A minibinder against glutamine amidotransferase

The site on glutamine amidotransferase posed a problem of mixed chemistry. Nonpolar side chains lay among lysines and arginines, on a surface assembled largely from loops, with contributions from helix and strand. Covering such a surface displaces water from oily and charged groups alike, which tends to be favorable for the former and costly for the latter.

The target sequence was: MTQPRVLVVNNKTLSLPQLRKRFEDFGAATDVVSSTEVPAKLNGSHQAIVLSGTKVRAYDTEYYKPLIDLVMTSDVPVFGICGGMQIIAVSQGAELAEGQQRVGGHEAEVDKSEPLFTFVKPTVTVFHRHTLYLQAAPAGFRSIGRSDHAPVEFLRSDDGRIFGSQAHLEFRDDGREILRGFAQLFL

The starting design, a helical minibinder of 87 residues, was: MKLTPEQEDELPHLLFEMDDNLKETVEKKNPKAFKEARSVLNEATVTLDAKEFLEKFSKVKSKYPAEISPIVKKNPKALDFFRKLSN

The two are predicted to dock like this:
Amino acid sequence: MTQPRVLVVNNKTLSLPQLRKRFEDFGAATDVVSSTEVPAKLNGSHQAIVLSGTKVRAYDTEYYKPLIDLVMTSDVPVFGICGGMQIIAVSQGAELAEGQQRVGGHEAEVDKSEPLFTFVKPTVTVFHRHTLYLQAAPAGFRSIGRSDHAPVEFLRSDDGRIFGSQAHLEFRDDGREILRGFAQLFL
Amino acid sequence: MKLTPEQEDELPHLLFEMDDNLKETVEKKNPKAFKEARSVLNEATVTLDAKEFLEKFSKVKSKYPAEISPIVKKNPKALDFFRKLSN
């Protein structure tokens, strides 16, 4: 049985090694590309795509068009972390607004009926470091987690293929276990 | 060594702050110094080893003092945090 491979799209995140380590600890291999070097198609080379966080032009859909095209036309599971979620959501019509900076562990309520949350309790504590907030899930997506601070803590496409998290899931135990829930889709 | 929950949050936050300062002030001036310093920060996100971080970052500072000394001065809270953890 061939080891599953994850294409990690690095949007210049500091935490790239930790993000890779989480998927490698689950038994996947990881390959890294920059957002400007993504392939037009996977052609079976990778079983999942993960987008790192970024502050670089996070809502600039023209800049990210090749990445958005790959994400939206691929048939594999996709996960966007922080700015990675925002890139996907804005490309689909979501709005961002500046809010109070969140730093560190914060609680969120998650929908336990979602397979993504198989390995966590209904209340999770996840690591945040951001100032931009999605105002609502865009058309074709739904919020699957919330808090008093944000209407969209976790996001899923209606077809169940594309996910996002405002939190940096490469940190803390709950972050690991949510990513494990995602990894079930391709291990 | 186990980190407290507060330290688990503080450590990556301080690394991100240092990285923001490097991108802001060093990347354009000296891309090599930026890459070497950033590599130390990248490793620390995985190892969470304060002593190793301080040793490796000190070597980068010694190699590029003009570029890195201002980063140290801008981040006294970060360096103090790592020194306390290394003891």

All structures and binding effects described here were inferred by computation, not observed. In each trial a script made one or more swaps in the parent sequence, meaning the best design up to that point. Swaps always refer to binder residues.

Following His13Asn/Asn42Gln/Phe57Leu, the first trial, the target was predicted to be bound better than by the starting design. On the binder's second helix, Gln42 kept the hydrogen bond that Asn42 had made to the backbone of target Leu14, added one to the backbone of Thr13, and packed against Leu14 as well as Pro17. On the first helix, Asn13 preserved the histidine's contacts with target Val103 and Arg129, and Phe16 gained contact with target Phe127. Position 57, on the third helix, had no lasting contact. The longer reach of glutamine plausibly helped, although it was not tested alone. This design became the parent sequence.

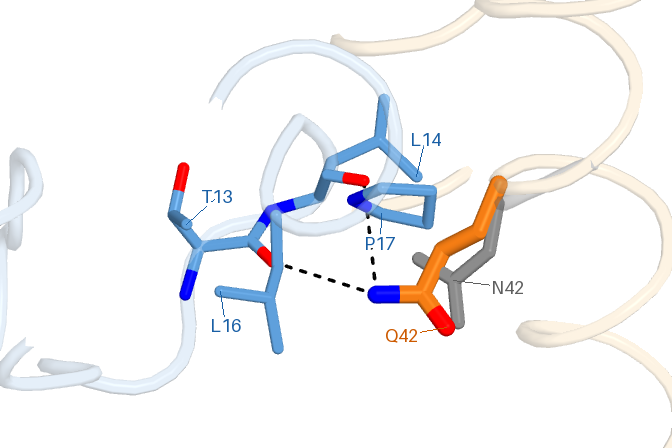
Asn42Gln beside target Thr13, Leu14, Leu16 and Pro17, with the old side chain gray, the new one orange and the target's residues blue. In every panel, a dashed line is a polar contact in that particular model; the text follows the consensus of the predictions, so the two can differ.

Relative to the parent sequence, Lys23Glu/Leu41Trp/Gln42Tyr made a poorer predicted binder. Glu23 formed salt bridges with target Lys12 and Lys55, and Trp41 rested on target Leu14 as the leucine had. Tyr42, however, gave up the backbone hydrogen bonds, and binder Phe16 lost contact with target Phe127. These losses may have outweighed the new charge pairs, and the swaps were discarded.

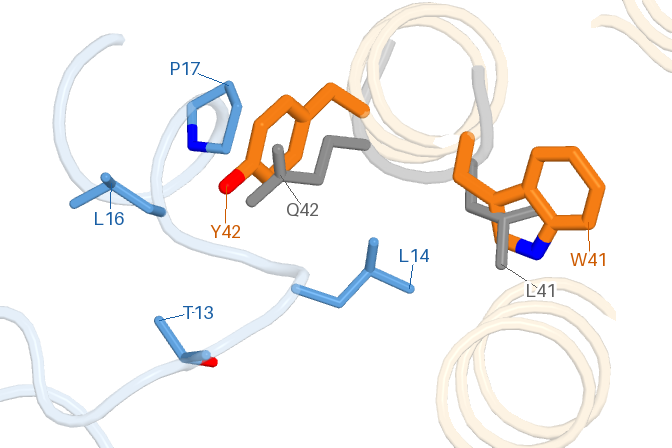
Gln42Tyr and Leu41Trp beside target Thr13, Leu14, Leu16 and Pro17.

Once Phe16Ile was made, the binder was expected to grip the target more loosely than the parent sequence did. The phenylalanine had lain against target Leu14, Phe127, Arg129 and Phe171, whereas isoleucine reached only Arg129. A short, branched side chain apparently could not span this patch, and a new salt bridge from binder Glu8 to target Arg172 did not compensate. Phe16 was retained.

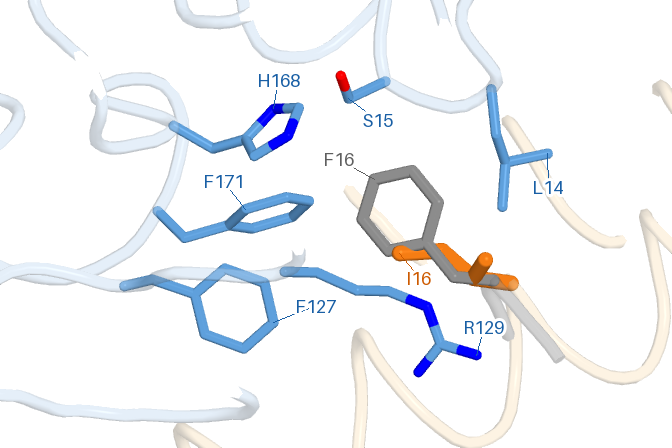
Phe16Ile among target Leu14, Phe127, Arg129 and Phe171.

Our calculations indicated that Lys32Glu was essentially neutral toward complex formation. Neither side chain at this second-helix position made lasting contact with the target, which probably explained why a charge reversal mattered so little. The parent sequence stood.

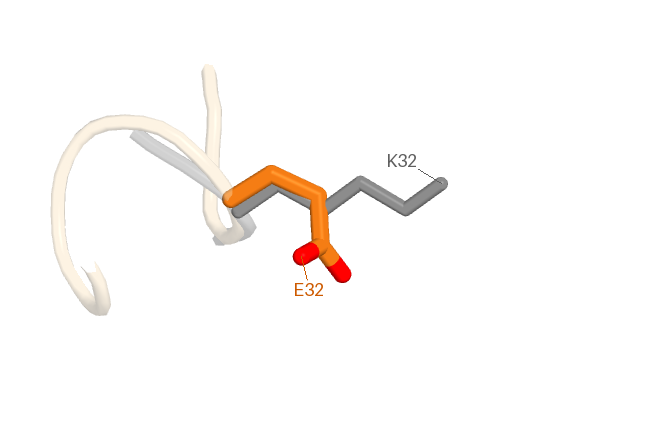
Lys32Glu, with no target residue near enough to be drawn.

The predicted change in binding for Arg38Glu/Gln42Asp was a large decrease. Arg38, on the second helix, had hydrogen-bonded to the backbone of target Lys12 and packed against Leu14, which Glu38 only grazed. Asp42 stayed against target Leu14 and Pro17 without bonding to the backbone. Carboxylates cannot donate hydrogen bonds to backbone carbonyls, a likely reason that the pair suited this loop so badly. Neither swap was kept.

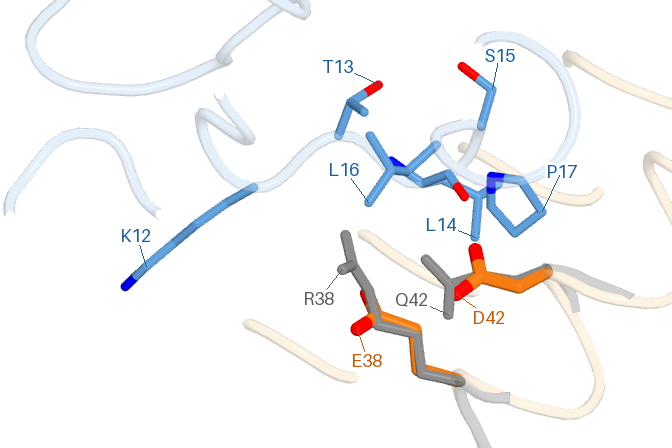
Gln42Asp and Arg38Glu along the target segment from Lys12 to Pro17.

Following Gln42Arg, the target was predicted to be bound about as well as by the parent sequence. Arginine preserved the hydrogen bonds to the backbone of target Thr13 and Leu14 and extended the packing to Leu16. This suggested that a flexible hydrogen-bond donor served here whether charged or neutral. Gln42 stayed in place.

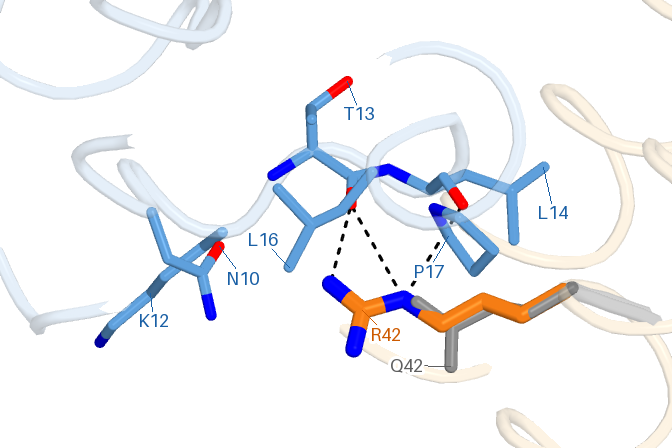
Gln42Arg beside target Thr13, Leu14, Leu16 and Pro17.

Compared with the parent sequence, Leu15Thr/Phe16Leu gave a poorer binder in the calculations and was dropped. Binder position 15 only brushed target Leu14, before and after. Leucine at position 16 still met target Leu14, Phe127 and Arg129 but no longer Phe171. Loss of that contact between aromatic rings was a plausible cause, though threonine might also have weakened the helix.

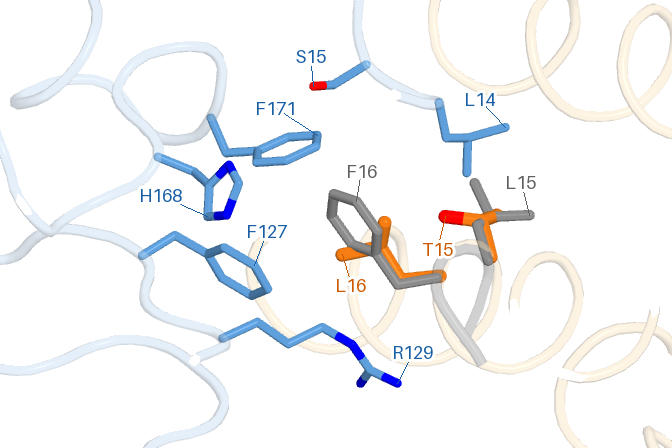
Phe16Leu and Leu15Thr near target Leu14, Phe127, Arg129 and Phe171.

With Asn13Trp/Asp20Thr/Gln42Met in place, the modelled grip on the target was looser than that of the parent sequence. Trp13 still touched target Val103 but lost the hydrogen bond to Arg129. Thr20 offered a hydrogen bond to target Arg129 where aspartate had formed salt bridges with Lys55 and Arg129, and Met42 packed without bonding to the backbone. Binder Glu17 gained a salt bridge to target Arg129, seemingly too little to offset the polar losses. The variant was set aside.

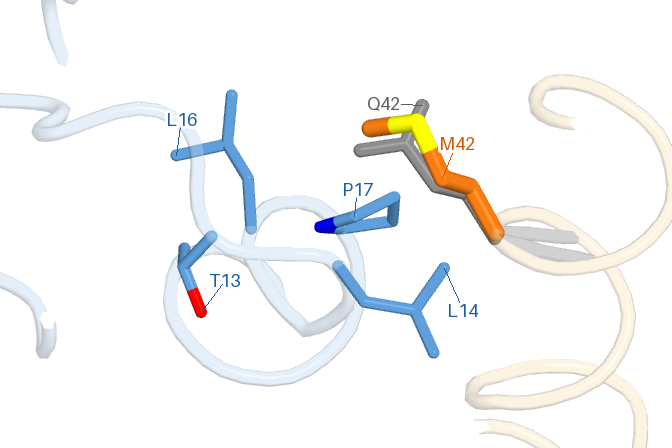
Gln42Met beside target Thr13, Leu14, Leu16 and Pro17.

Our calculations indicated that Pro5Glu/Gln42Ile strongly disfavored complex formation. Glu5 formed a salt bridge with target Arg172, which proline had scarcely reached. Ile42 lost the backbone hydrogen bonds, and nearby binder Val46 came away from target Gln18 and Lys21. The branched isoleucine may have altered how the second helix sat, although the swaps were not separated. The parent sequence was unchanged.

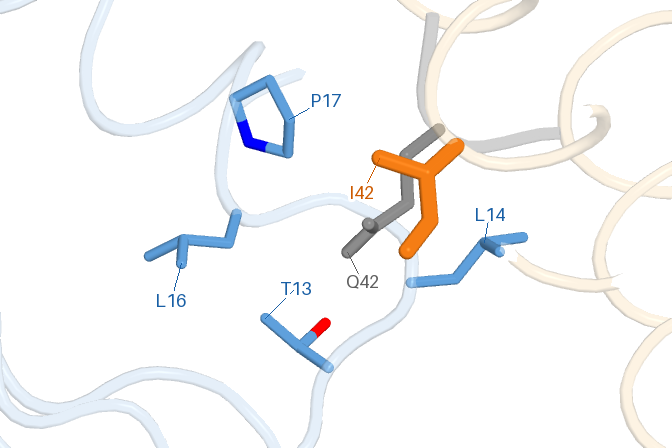
Gln42Ile beside target Thr13, Leu14, Leu16 and Pro17.

For Asp9Leu/Asp20Gln/Leu41Val, the computed effect was a large fall in binding, and the swaps were rejected. In the parent sequence, Asp9 had packed against target Gly104 and Phe127, hydrogen-bonded to the backbone of Gly105 and paired with Arg172. Removing it together with Asp20 took away acidic partners for a basic surface, while valine shortened a side chain that had met target Leu14. The variant could not be placed reliably on the target, so any explanation remained conjecture.

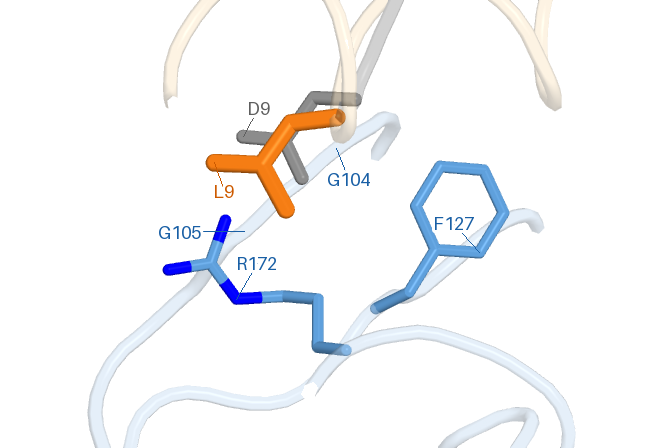
Asp9Leu, laid onto the pose of the parent sequence, near target Gly104, Gly105, Phe127 and Arg172.

Following Glu17Thr/Lys23Met, the target was predicted to be bound better than by the parent sequence. On the first helix, Thr17 hydrogen-bonded to target Arg129, which glutamate had hardly touched. Met23 packed against target Lys55, replacing a lysine that had skimmed target Lys12, and binder Asp19 gained a salt bridge to Lys55. Removing a positive charge near these lysines may have helped, as may the new hydrogen bond. Both swaps entered the parent sequence.

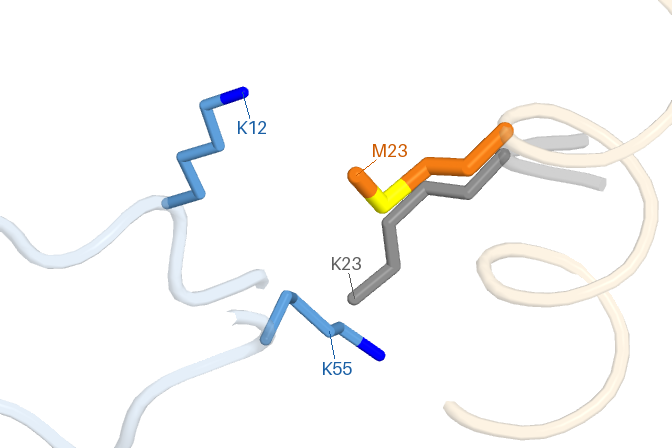
Lys23Met beside target Lys12 and Lys55.

Relative to this new parent sequence, Arg38Glu/Gln42Glu/Val46Ala made a poorer predicted binder and was not kept. Acids at positions 38 and 42 again forfeited the hydrogen bonds to the backbone of target Lys12, Thr13 and Leu14. Ala46 fell short of target Lys21, while binder Thr45 gained contact with target Ser15. Since glutamate nearly matches glutamine in shape, the bonds lost at position 42 probably reflected the missing amide donor.

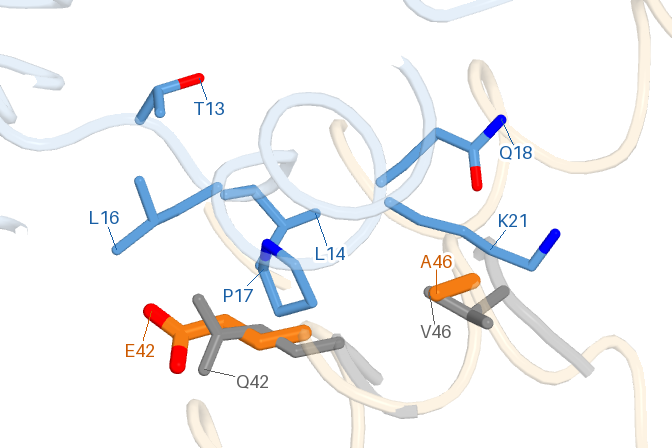
Gln42Glu and Val46Ala near target Thr13, Leu14, Pro17, Gln18 and Lys21.

Once Phe16Leu/Asp20Pro/Leu41Val was introduced, the binder was expected to hold the target far more loosely than the parent sequence did. No trustworthy arrangement of the complex emerged, leaving the new contacts unknown. The swaps removed the aromatic ring and the acid that had paired with target Lys55 and Arg129, and proline could also have distorted the first helix. None was carried forward.

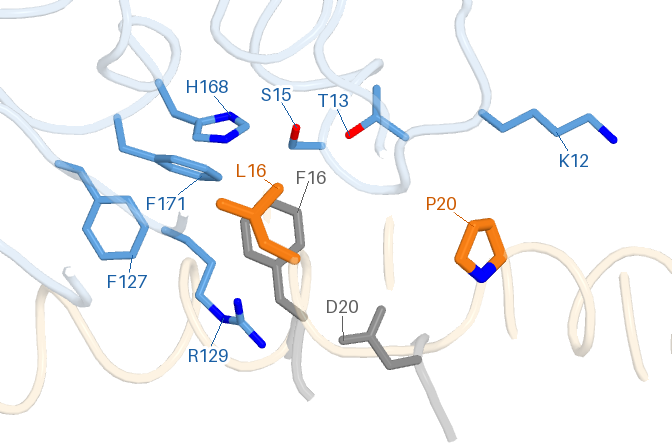
Phe16Leu and Asp20Pro with target Lys12, Phe127, Arg129 and Phe171.

Our calculations indicated that Pro12Ile strongly favored complex formation. Isoleucine lay against the same target rings as proline had, Phe127 and Phe171. Elsewhere, binder Thr45 picked up contact with target Phe171, and binder Gln42 lost its hydrogen bond to target Thr13. These contacts alone did not explain so large a gain. The larger nonpolar side chain may have covered the rings more fully, or replacing proline may have steadied the first helix. Ile12 joined the parent sequence.

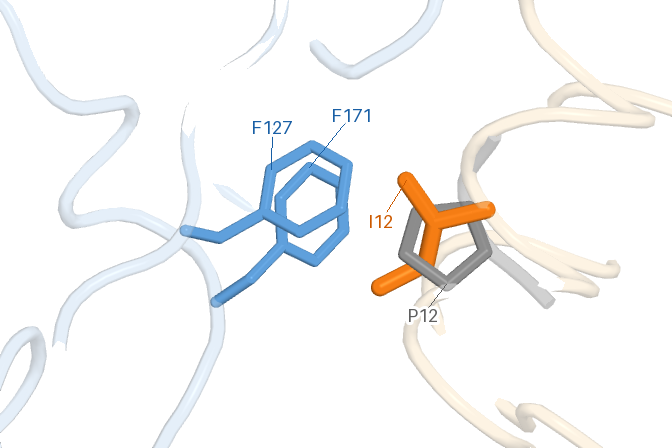
Pro12Ile against target Phe127 and Phe171.

The predicted change in binding for Ile12Thr/Asn13Asp/Asp19Gln was a decrease, so the parent sequence stood. Thr12 still met target Phe127 and Phe171, but with a smaller, more polar surface. Asp13 formed a salt bridge with target Arg129, whereas Gln19 lost the one with target Lys55, and binder Arg38 slipped off target Leu14. Any of these losses could have outweighed the new pairing.

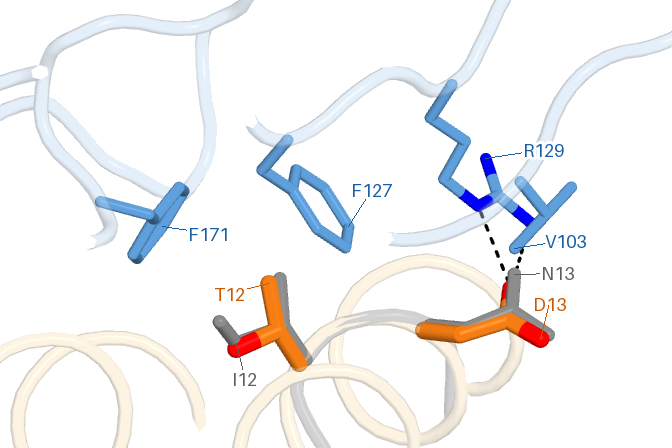
Asn13Asp and Ile12Thr near target Val103, Phe127, Arg129 and Phe171.

Following Glu6Gln/Asp9Val/Arg38Asn, the target was predicted to be bound worse than by the parent sequence. Position 6 gave up only a marginal contact with target Arg172. Val9 kept the packing against target Gly104 and Phe127 but lost the bonds to Gly105 and Arg172. Asn38 failed to reach the backbone of target Lys12, and binder Gln42 lost its hydrogen bond to target Leu14. Weaker polar anchoring on both helices was the likely cost, and the swaps were discarded.

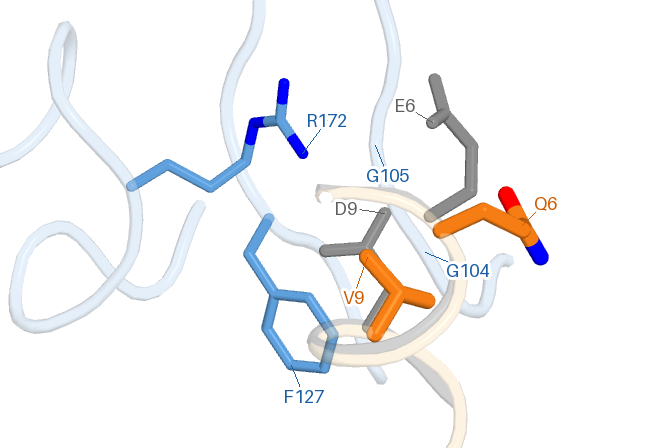
Asp9Val and Glu6Gln near target Gly104, Gly105, Phe127 and Arg172.

Against the parent sequence, Phe16Leu/Arg38Thr gave a poorer modelled binder and was not adopted. Leucine at position 16 touched target Phe127 but again missed Phe171. Thr38 made no bond to the backbone of target Lys12 and only grazed Leu14. Both side chains appeared to lack reach, though their shares of the loss could not be separated.

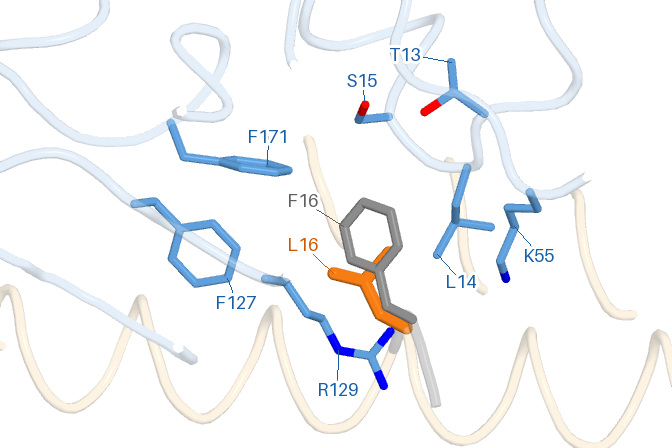
Phe16Leu among target Leu14, Phe127, Arg129 and Phe171.

Once Met23Ser was made, the binder was expected to grip the target about as tightly as the parent sequence did. Serine largely withdrew from target Lys55. Binder Arg38 came close to that like-charged lysine, while binder Gln42 regained its hydrogen bond to the backbone of target Thr13. Either these changes balanced or the methionine's packing had contributed little. Met23 was retained.

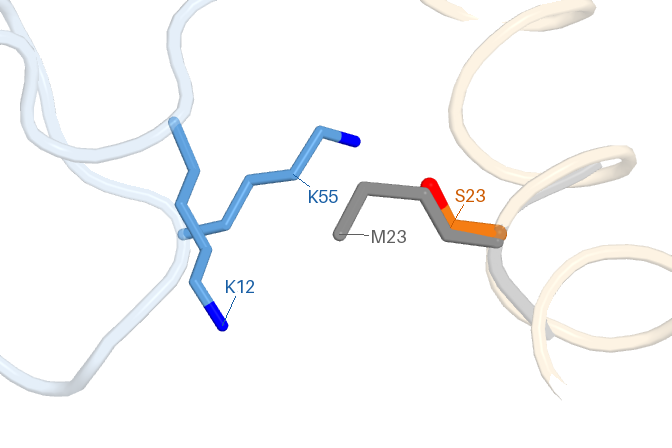
Met23Ser beside target Lys12 and Lys55.

The best design overall carried Pro12Ile/His13Asn/Glu17Thr/Lys23Met/Asn42Gln/Phe57Leu. It was predicted to bind far better than the starting design, through a confidently modelled interface.

Its sequence was: MKLTPEQEDELINLLFTMDDNLMETVEKKNPKAFKEARSVLQEATVTLDAKEFLEKLSKVKSKYPAEISPIVKKNPKALDFFRKLSN

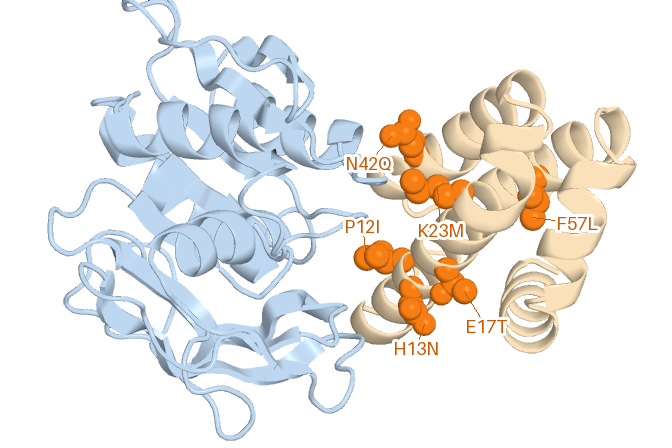
The whole final complex, with the target pale blue, the binder pale orange and the side chains that differ from the start as orange spheres.

Taken together, the predictions favored a nonpolar center flanked by polar anchors. On the binder's first helix, they preferred isoleucine at position 12, against target Phe127 and Phe171, and phenylalanine at position 16, spanning target Leu14, Arg129 and Phe171. Single swaps supported both preferences. Combined swaps pointed, less directly, to aspartates at positions 9, 19 and 20 facing target Arg172, Lys55 and Arg129, small hydrogen-bonding residues at 13 and 17, and an uncharged residue at 23.

On the second helix, the predictions favored long hydrogen-bond donors for the target backbone from Lys12 to Leu14: arginine at position 38 and glutamine or arginine at 42, with binder Leu41, Thr45 and Val46 supplying the surrounding packing. They disfavored designs with acids or short side chains at 38, acidic, aliphatic or aromatic replacements at 42, an aliphatic residue at 16, or no carboxylate at 9 or 20. New salt bridges elsewhere did not rescue predicted binding when the central packing or the backbone hydrogen bonds had been given up.